Client: The target is an N-acetyltransferase domain-containing protein from Bacillales.

Target sequence: MAGQLYLMKPCAELQAEYISFYEEWKESGEPIVPWVVDREPYDFPAYLEFLESESNEENLPDGYVPHSTYWLVNEERRIVGAVNIRHRLNERLRKNSGHIGYGIRPSERRKGYATEILAQALPITSELGINEVLVICDYDNVASEKTIRKNGGVFESECTDDDGLVIRRFWITRPS

Starting nanobody, numbered sequentially along the chain: EVQLVESGGGLVQAGGSLRLSCVASGIDGKLGVMAWYRQPPGNERDWVATITDDGADYADSVKGRFTVSRDNAKNTLYLQMNSLEPEDTATYYCWDIRNEIWGQGTLVTVSS

Modelled complex:
Amino acid sequence: MAGQLYLMKPCAELQAEYISFYEEWKESGEPIVPWVVDREPYDFPAYLEFLESESNEENLPDGYVPHSTYWLVNEERRIVGAVNIRHRLNERLRKNSGHIGYGIRPSERRKGYATEILAQALPITSELGINEVLVICDYDNVASEKTIRKNGGVFESECTDDDGLVIRRFWITRPS
Amino acid sequence: EVQLVESGGGLVQAGGSLRLSCVASGIDGKLGVMAWYRQPPGNERDWVATITDDGADYADSVKGRFTVSRDNAKNTLYLQMNSLEPEDTATYYCWDIRNEIWGQGTLVTVSS
């Protein structure tokens, strides 16, 4: 059960594994998280170029922030989750999304992978100079709240976002 | 250990202004993520504002009227409250989110 998991950058070598991951999400009918996974990947070189381009501020329109995507991969090269890290927050992200969006492959849930993907994302936030990490979940998403708290998230507030959805806001800080 | 002491509360007329202070002791280095909350009489405690290195967030009910700031040299958190309304009447608390430590509170009463 407890095979080694690691975050890796998107790469061409895992094209078949990624498309399998994407198709499982689409077939589930569930909202896809992070948002970059909802983008169609069948022109895979173009998809990888999109992810790389979005990590560079020079390539982004005004008001957009750079962000980086990583895949959570097991020892069998199966992609079990994805995480998207915004390098900073603009007003919209502070209100609606926070720094980190992550999701676990539907068939791989309830194995502690959500806790693991968030835990492995936190050092990357530190490398980006983000020492006070905002993580947001829907108010009724008990599993996400538990994941955030296991990673040192401290509840701040329950708020209503721009779409009228009730969300809970947490801060993850680390000893400097 | 970290201790927080609020001050600056009092009685003020509607439309007036007040500045609250929260002095932290036992801090090694600079203040972390800090927040203001308030508890209206007979009600639950409500979030008001949070300040981080990268900016501040406000509850909708106070946005545009309240400003949170901090002075790291004095380990002091501030809440500038303008255009006060009677519904702003509450005991105001500061909170150190990292350490989960509350101050003792300072009462603000806004009369009509």
């Amino acid at each position: 059960m407890a095979g080694q998991l690691y975050l890796m950058k998107p790469c061409a070598e895992l094209q078949a594994e990624y498309i399998s991951f994407y198709e499982e999400w689409k077939e589930s009918g569930e909202p896809i998280v992070p948002w970059v996974v909802d983008r169609e990947p069948y022109d895979f070189p173009a998809y990888l170029e999109f992810l790389e381009s979005e990590s560079n501020e020079e390539n982004l329109p005004d008001g957009y922030v750079p962000h980086s995507t990583y895949w959570l991969v097991n020892e069998e090269r199966r992609i079990v989750g994805a995480v998207n890290i915004r390098h900073r927050l603009n007003e919209r992200l502070r209100k609606n999304s926070g720094h980190i969006g992550y999701g676990i492959r539907p068939s791989e849930r309830r194995k502690g992978y959500a806790t693991e993907i968030l835990a492995q994302a936190l050092p990357i936030t530190s490398e980006l100079g983000i020492n006070e990490v905002l993580v947001i979940c829907d108010y009724d998403n008990v599993a996400s709240e538990k994941t955030i708290r296991k990673n040192g998230g401290v509840f701040e507030s329950e708020c209503t976002d721009d779409d009228g959805l009730v969300i809970r806001r947490f801060w993850i800080t680390r000893p400097s | 250990e970290v201790q927080l002491v609020e001050s600056g509360g009092g009685l003020v007329q509607a439309g007036g202004s007040l500045r609250l202070s929260c002095v932290a002791s036992g801090i090694d280095g600079k203040l972390g993520v800090m927040a203001w909350y308030r508890q209206p009489p007979g009600n639950e405690r409500d979030w008001v504002a949070t300040i981080t290195d990268d900016g501040a967030d406000y509850a909708d009910s106070v946005k545009g009227r309240f400003t949170v700031s901090r002075d790291n040299a004095k380990n002091t958190l501030y809440l500038q409250m303008n255009s006060l309304e009677p519904e702003d009447t509450a005991t105001y608390y500061c909170w150190d989110i990292r350490n989960e430590i509350w101050g003792q509170g300072t009462l603000v009463t806004v009369s009509s």

Consultant: Every structure and binding outcome discussed here is a computational prediction, not a measurement.

Client: With the starting design as the reference, what does the binder mutation Thr50Ile do?

Consultant: Thr50, in CDR2, hydrogen-bonds to target Glu156 and rests against it and Trp171. The mutant is expected to be a far weaker binder. No reliable binding pose emerges, possibly because isoleucine has no hydroxyl to offer the glutamate.

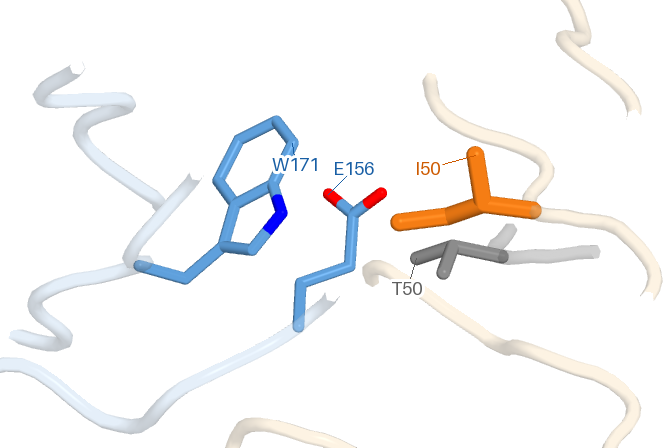
Thr50Ile near target Glu156 and Trp171, with the old side chain gray, the new one orange and target residues blue. In every panel, a dashed line is a polar contact in that particular model; some don't hold up in repeat predictions, and the text doesn't count them.

Client: And Asp57Ser, also in CDR2?

Consultant: Asp57 forms salt bridges with target Arg94 and Arg169 but lies near the negative Glu156. Predicted binding is about the same, so the reference stays. Serine hydrogen-bonds to Arg169, and the backbone of binder Asp54 gains a bond to Arg94. These, with less repulsion, may offset the lost bridges.

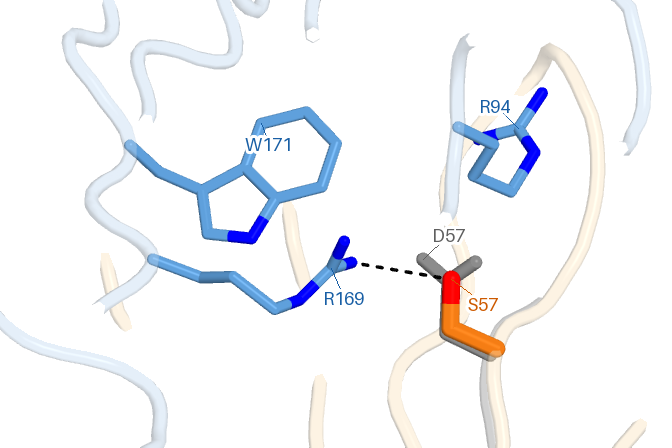
Asp57Ser with target Arg94, Arg169 and Trp171.

Client: What about Ile97Arg in CDR3?

Consultant: Ile97 lies against target Val154, Glu156 and Trp171. A much weaker binder is expected. The nanobody docks differently, with arginine contacting target Trp35, Tyr64, Glu54 and the Val65 backbone. The original, largely nonpolar patch probably accommodates a long, charged side chain poorly.

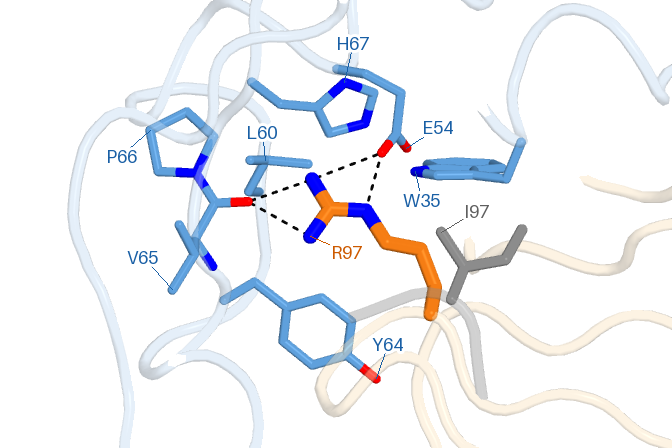
Ile97Arg, with the old binder laid onto the new pose, near target Trp35, Glu54, Tyr64 and Val65.

Client: How does Asp54Glu in CDR2 fare?

Consultant: Asp54 only grazes target Arg94. Expected binding hardly changes, and aspartate stays. Glutamate reaches target Arg88 and hydrogen-bonds to His99, though these contacts bring no evident benefit.

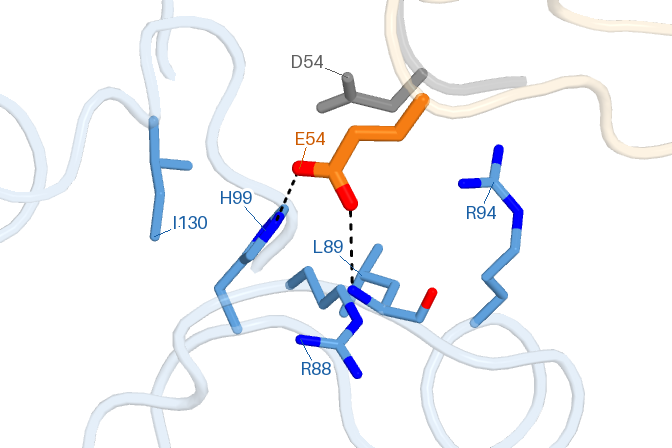
Asp54Glu with target Arg88, Arg94 and His99.

Client: And Thr52Ser, in the same loop?

Consultant: Thr52 sits against target Trp171. This mutant is expected to be a stronger binder and becomes the reference. Serine keeps that contact, while binder Asp54 gains a hydrogen bond to the target's Leu89 backbone, and the binder's Val33 backbone bonds to target Glu132. Removing a methyl group may let the loop settle closer.

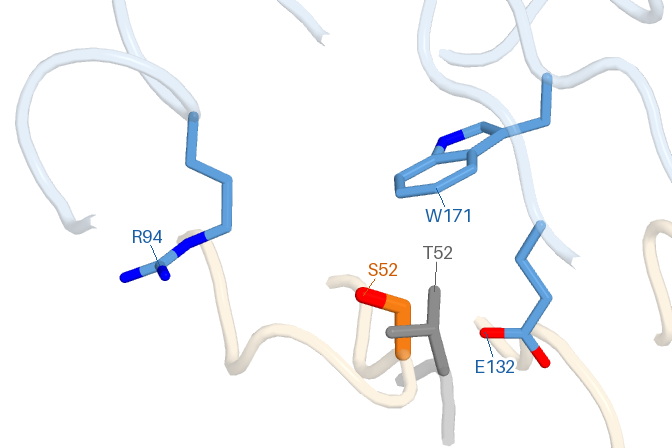
Thr52Ser with target Arg94, Glu132 and Trp171.

Client: What happens with Arg98Tyr in CDR3?

Consultant: Arg98 touches target Thr173 and hydrogen-bonds to Ser176. The prediction is a far weaker binder, with no dependable pose. A rigid ring may not fit where the flexible arginine does.

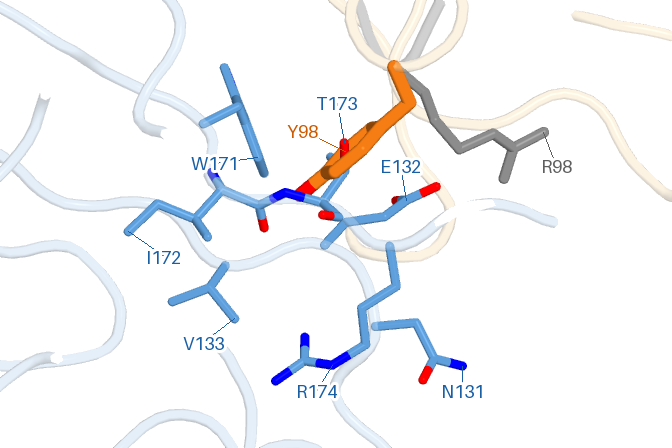
Arg98Tyr laid onto the earlier pose, near target Glu132, Trp171 and Thr173.

Client: Suppose Ser52Ile and Asp57Thr come together?

Consultant: Ser52 contacts target Trp171, and Asp57 pairs with target Arg94 and Arg169. The mutant is expected to be a weaker binder. Isoleucine touches target Glu132 and Trp171, threonine only Arg94, and the hydrogen bonds gained with Ser52 vanish. Either crowding or the lost charge could contribute.

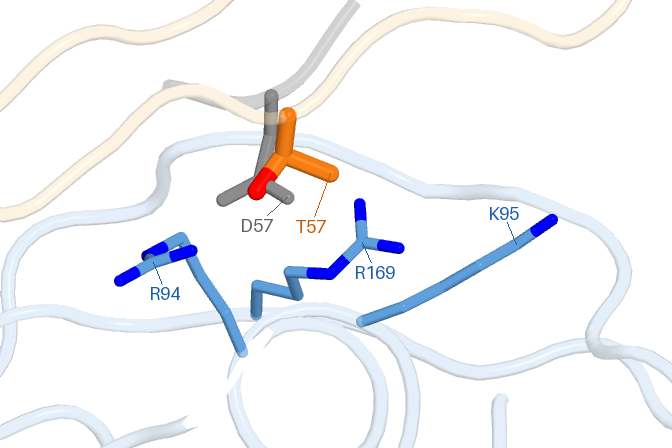
Asp57Thr with target Arg94, Lys95 and Arg169.

Client: And Ser52Pro with Arg98Met?

Consultant: Ser52 meets target Trp171, while Arg98 meets target Thr173 and Ser176. A weaker binder is expected. Both new side chains touch Trp171, but the Ser176 bond goes, and binder Asp54 loses its bonds to target Leu89 and His99. The added nonpolar contact apparently fails to compensate, though neither mutation can be singled out.

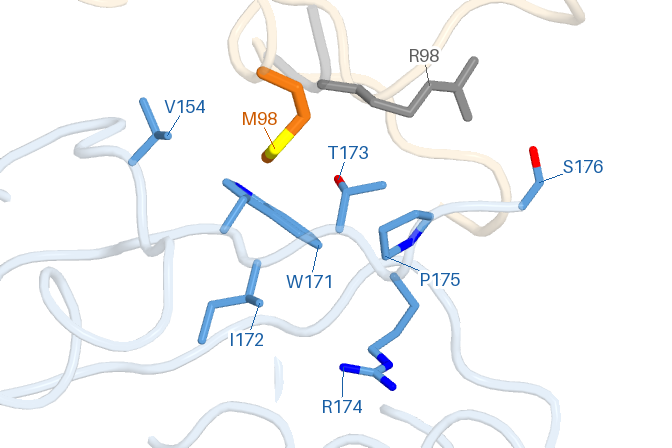
Arg98Met with target Trp171, Thr173 and Ser176.

Client: What of Val33Gly, in CDR1, with Asp57Met?

Consultant: Val33 nestles against target Glu132 and Trp171, and Asp57 bridges to target Arg94 and Arg169. This pair is expected to make a much weaker binder. No convincing pose forms, perhaps because packing and charge pairing disappear together.

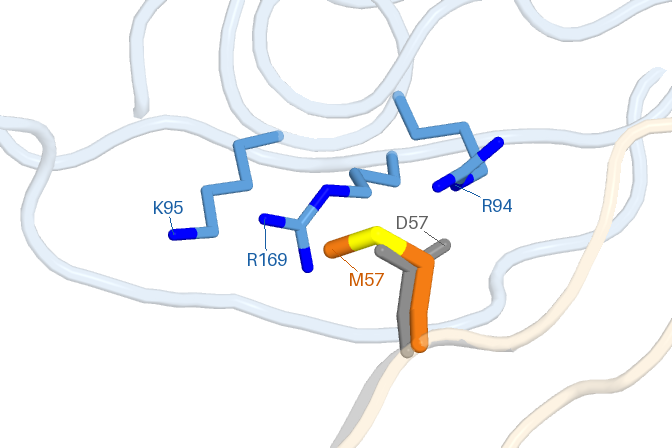
Asp57Met with target Arg94, Lys95 and Arg169.

Client: How about Ser52Gly with Ala56Gln, both in CDR2?

Consultant: Ser52 leans on target Trp171, and the Ala56 backbone hydrogen-bonds to target Arg94. The expectation is a weaker binder. Both new residues make only glancing contact, and binder Asp57 loses its bridge to Arg94, suggesting a loosened loop.

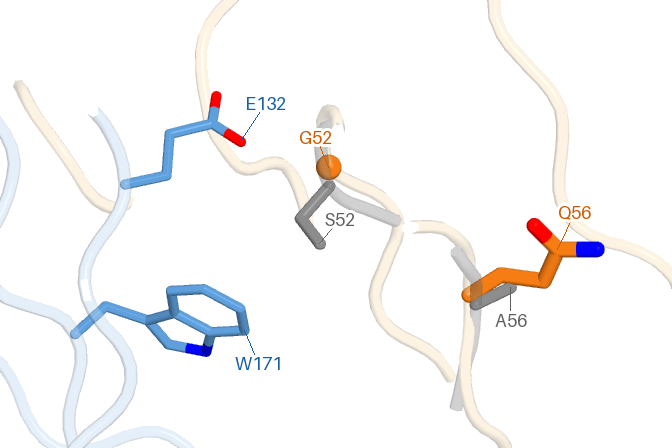
The Ser52Gly, Ala56Gln mutant with target Glu132 and Trp171.

Client: What does Asp54Leu do?

Consultant: In this reference, Asp54 hydrogen-bonds to target His99, the Leu89 backbone and, through its own backbone, Arg94. Leucine is expected to give a weaker binder. It keeps the Arg94 bond and touches target His99 and Trp171, but loses the other bonds, which suggests this site prefers a polar group.

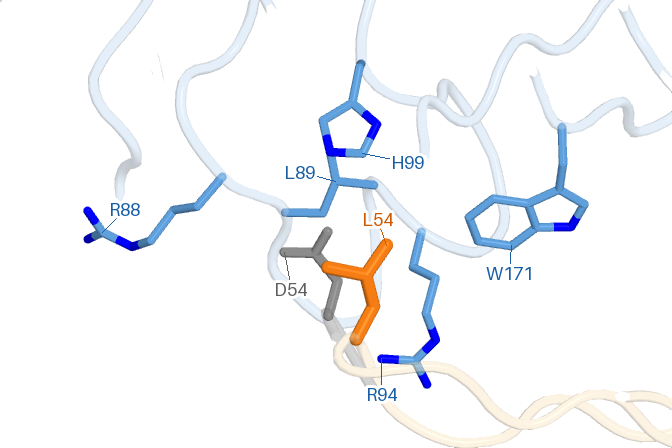
Asp54Leu with target Leu89, Arg94, His99 and Trp171.

Client: And Val33Ile with Ala56Pro?

Consultant: Val33 contacts target Glu132 and Trp171, and Ala56 bonds to target Arg94. This is expected to be a weaker binder. Those contacts survive, but binder Thr50 leaves Trp171 and binder Asp57 loses its Arg94 bridge. The cost may be indirect and could come from either mutation.

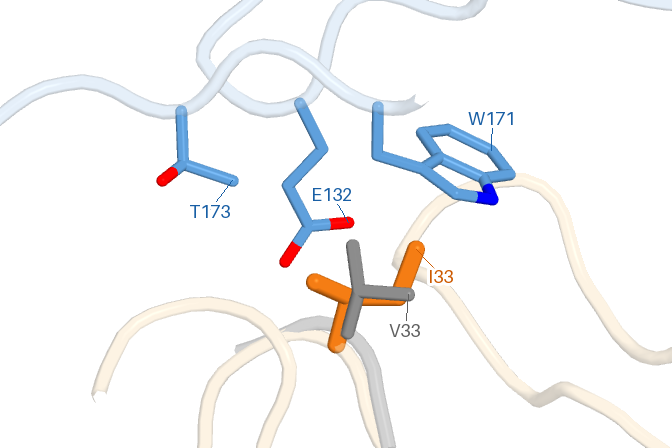
Val33Ile with target Glu132, Trp171 and Thr173.

Client: What about Ala56Asn with Asp57Ser?

Consultant: Ala56 and Asp57 both engage target Arg94, and Asp57 also pairs with target Arg169. A stronger binder is expected, so both mutations join Ser52 in the reference. Asparagine just brushes Arg94, and serine hydrogen-bonds to Arg169. Binder Trp47 regains contact with target Cys159, and binder Asp54 settles against target Arg88 and His99, although binder Val33 loses its backbone bond. Better packing nearby may explain the gain. Asp57Ser alone is neutral in the starting design, but that background differs, so the credit stays with the pair.

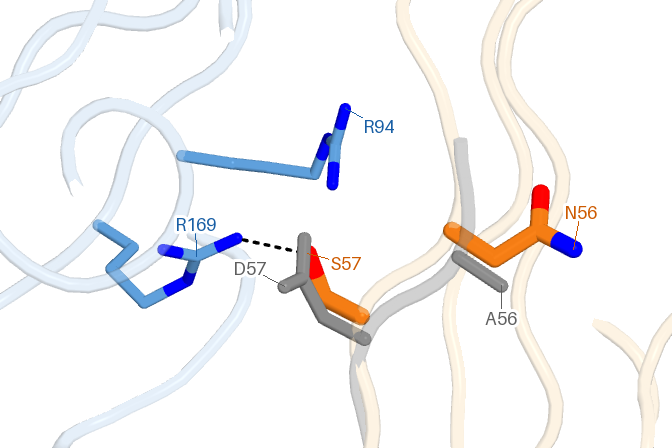
The Ala56Asn, Asp57Ser mutant with target Arg94 and Arg169.

Client: How does Asp54Gln compare?

Consultant: Asp54 now touches target Arg88 and Leu89 and hydrogen-bonds to His99 and Arg94. The mutant is expected to be a weaker binder. Glutamine bonds to the Leu89 backbone but loses the His99 bond and the Arg88 contact. Since glutamate is tolerated earlier and leucine is not, negative charge probably matters here.

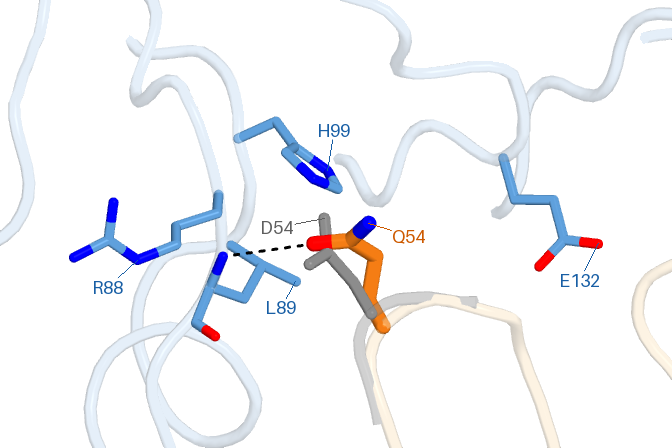
Asp54Gln with target Arg88, Leu89 and His99.

Client: And Ser52Gly by itself?

Consultant: Ser52 still rests on target Trp171. With glycine, a far weaker binder is expected. It makes no stable contact, the pose shifts, and binder Trp47 and Thr50 lose packing. A small side chain seems to hold CDR2 in place.

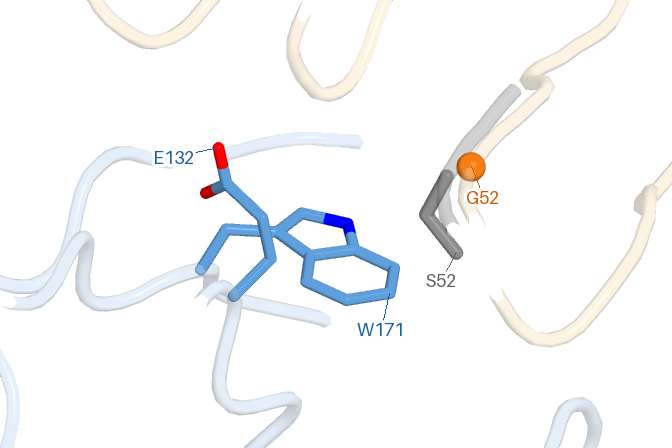
Ser52Gly with target Glu132 and Trp171.

Client: What does Ile97Phe do?

Consultant: Ile97 covers target Val154, Glu156 and Trp171. Phenylalanine is expected to make a stronger binder and enters the reference. It touches the same residues, and its broad ring plausibly fills the patch better. Binder Val33 regains its bond to target Glu132 and its contact with Thr173, while binder Thr50 and Arg98 lose some packing.

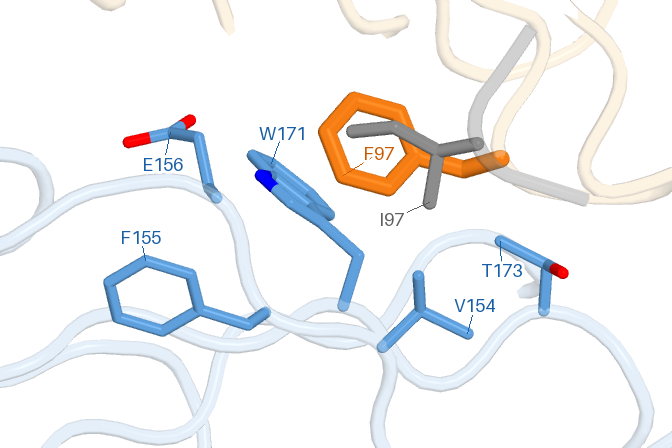
Ile97Phe with target Val154, Glu156 and Trp171.

Client: And Thr50Ser?

Consultant: Thr50 hydrogen-bonds to target Glu156 and touches Trp171. Predicted binding is essentially unchanged, so threonine stays. Serine keeps the bond without the Trp171 contact. Taken with Thr50Ile, this points to the hydroxyl as the important part.

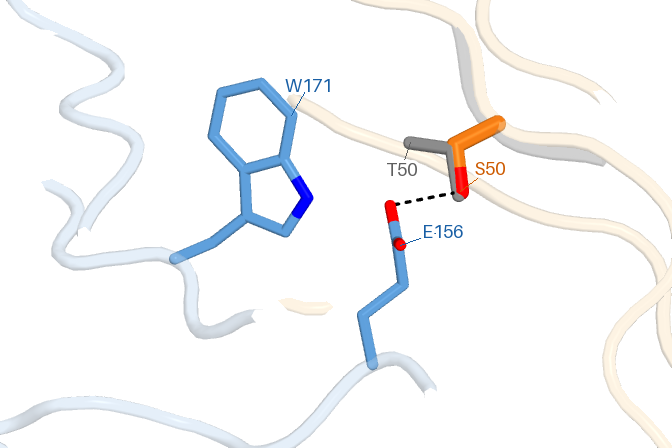
Thr50Ser with target Glu156 and Trp171.

Client: Which design is best overall?

Consultant: The one carrying Thr52Ser, Ala56Asn, Asp57Ser and Ile97Phe. It is expected to be a far stronger binder than the start, and its interface is predicted with confidence.

Final sequence: EVQLVESGGGLVQAGGSLRLSCVASGIDGKLGVMAWYRQPPGNERDWVATISDDGNSYADSVKGRFTVSRDNAKNTLYLQMNSLEPEDTATYYCWDFRNEIWGQGTLVTVSS

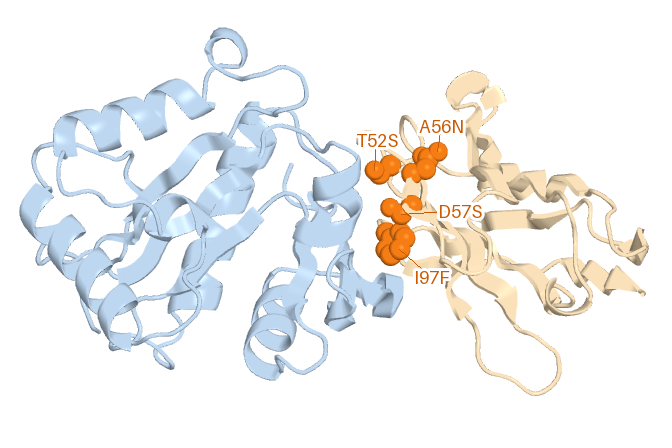
The final complex, with the target pale blue, the binder pale orange and side chains that differ from the start as orange spheres.

Client: So what does this target want from a binder?

Consultant: The predictions favor nonpolar cover over target Val154 and Trp171, with phenylalanine at binder position 97 and Val33 also against the tryptophan. In CDR2 they favor a hydroxyl at 50 for target Glu156, a small serine at 52 against Trp171, and an acidic residue at 54 beside target Arg88 and His99. Asn56 and Ser57 are favored together, with no salt bridge needed at 57. Binder Tyr37, Trp47, Trp95 and Glu100 line the target strand from Val154 to Cys159, though no mutant tests them.

The predictions disfavor isoleucine at 50, glycine at 52, leucine or glutamine at 54, arginine at 97 and tyrosine at 98. Isoleucine or proline at 52 and replacements for Val33 also look unfavorable, but that evidence comes only from paired mutations.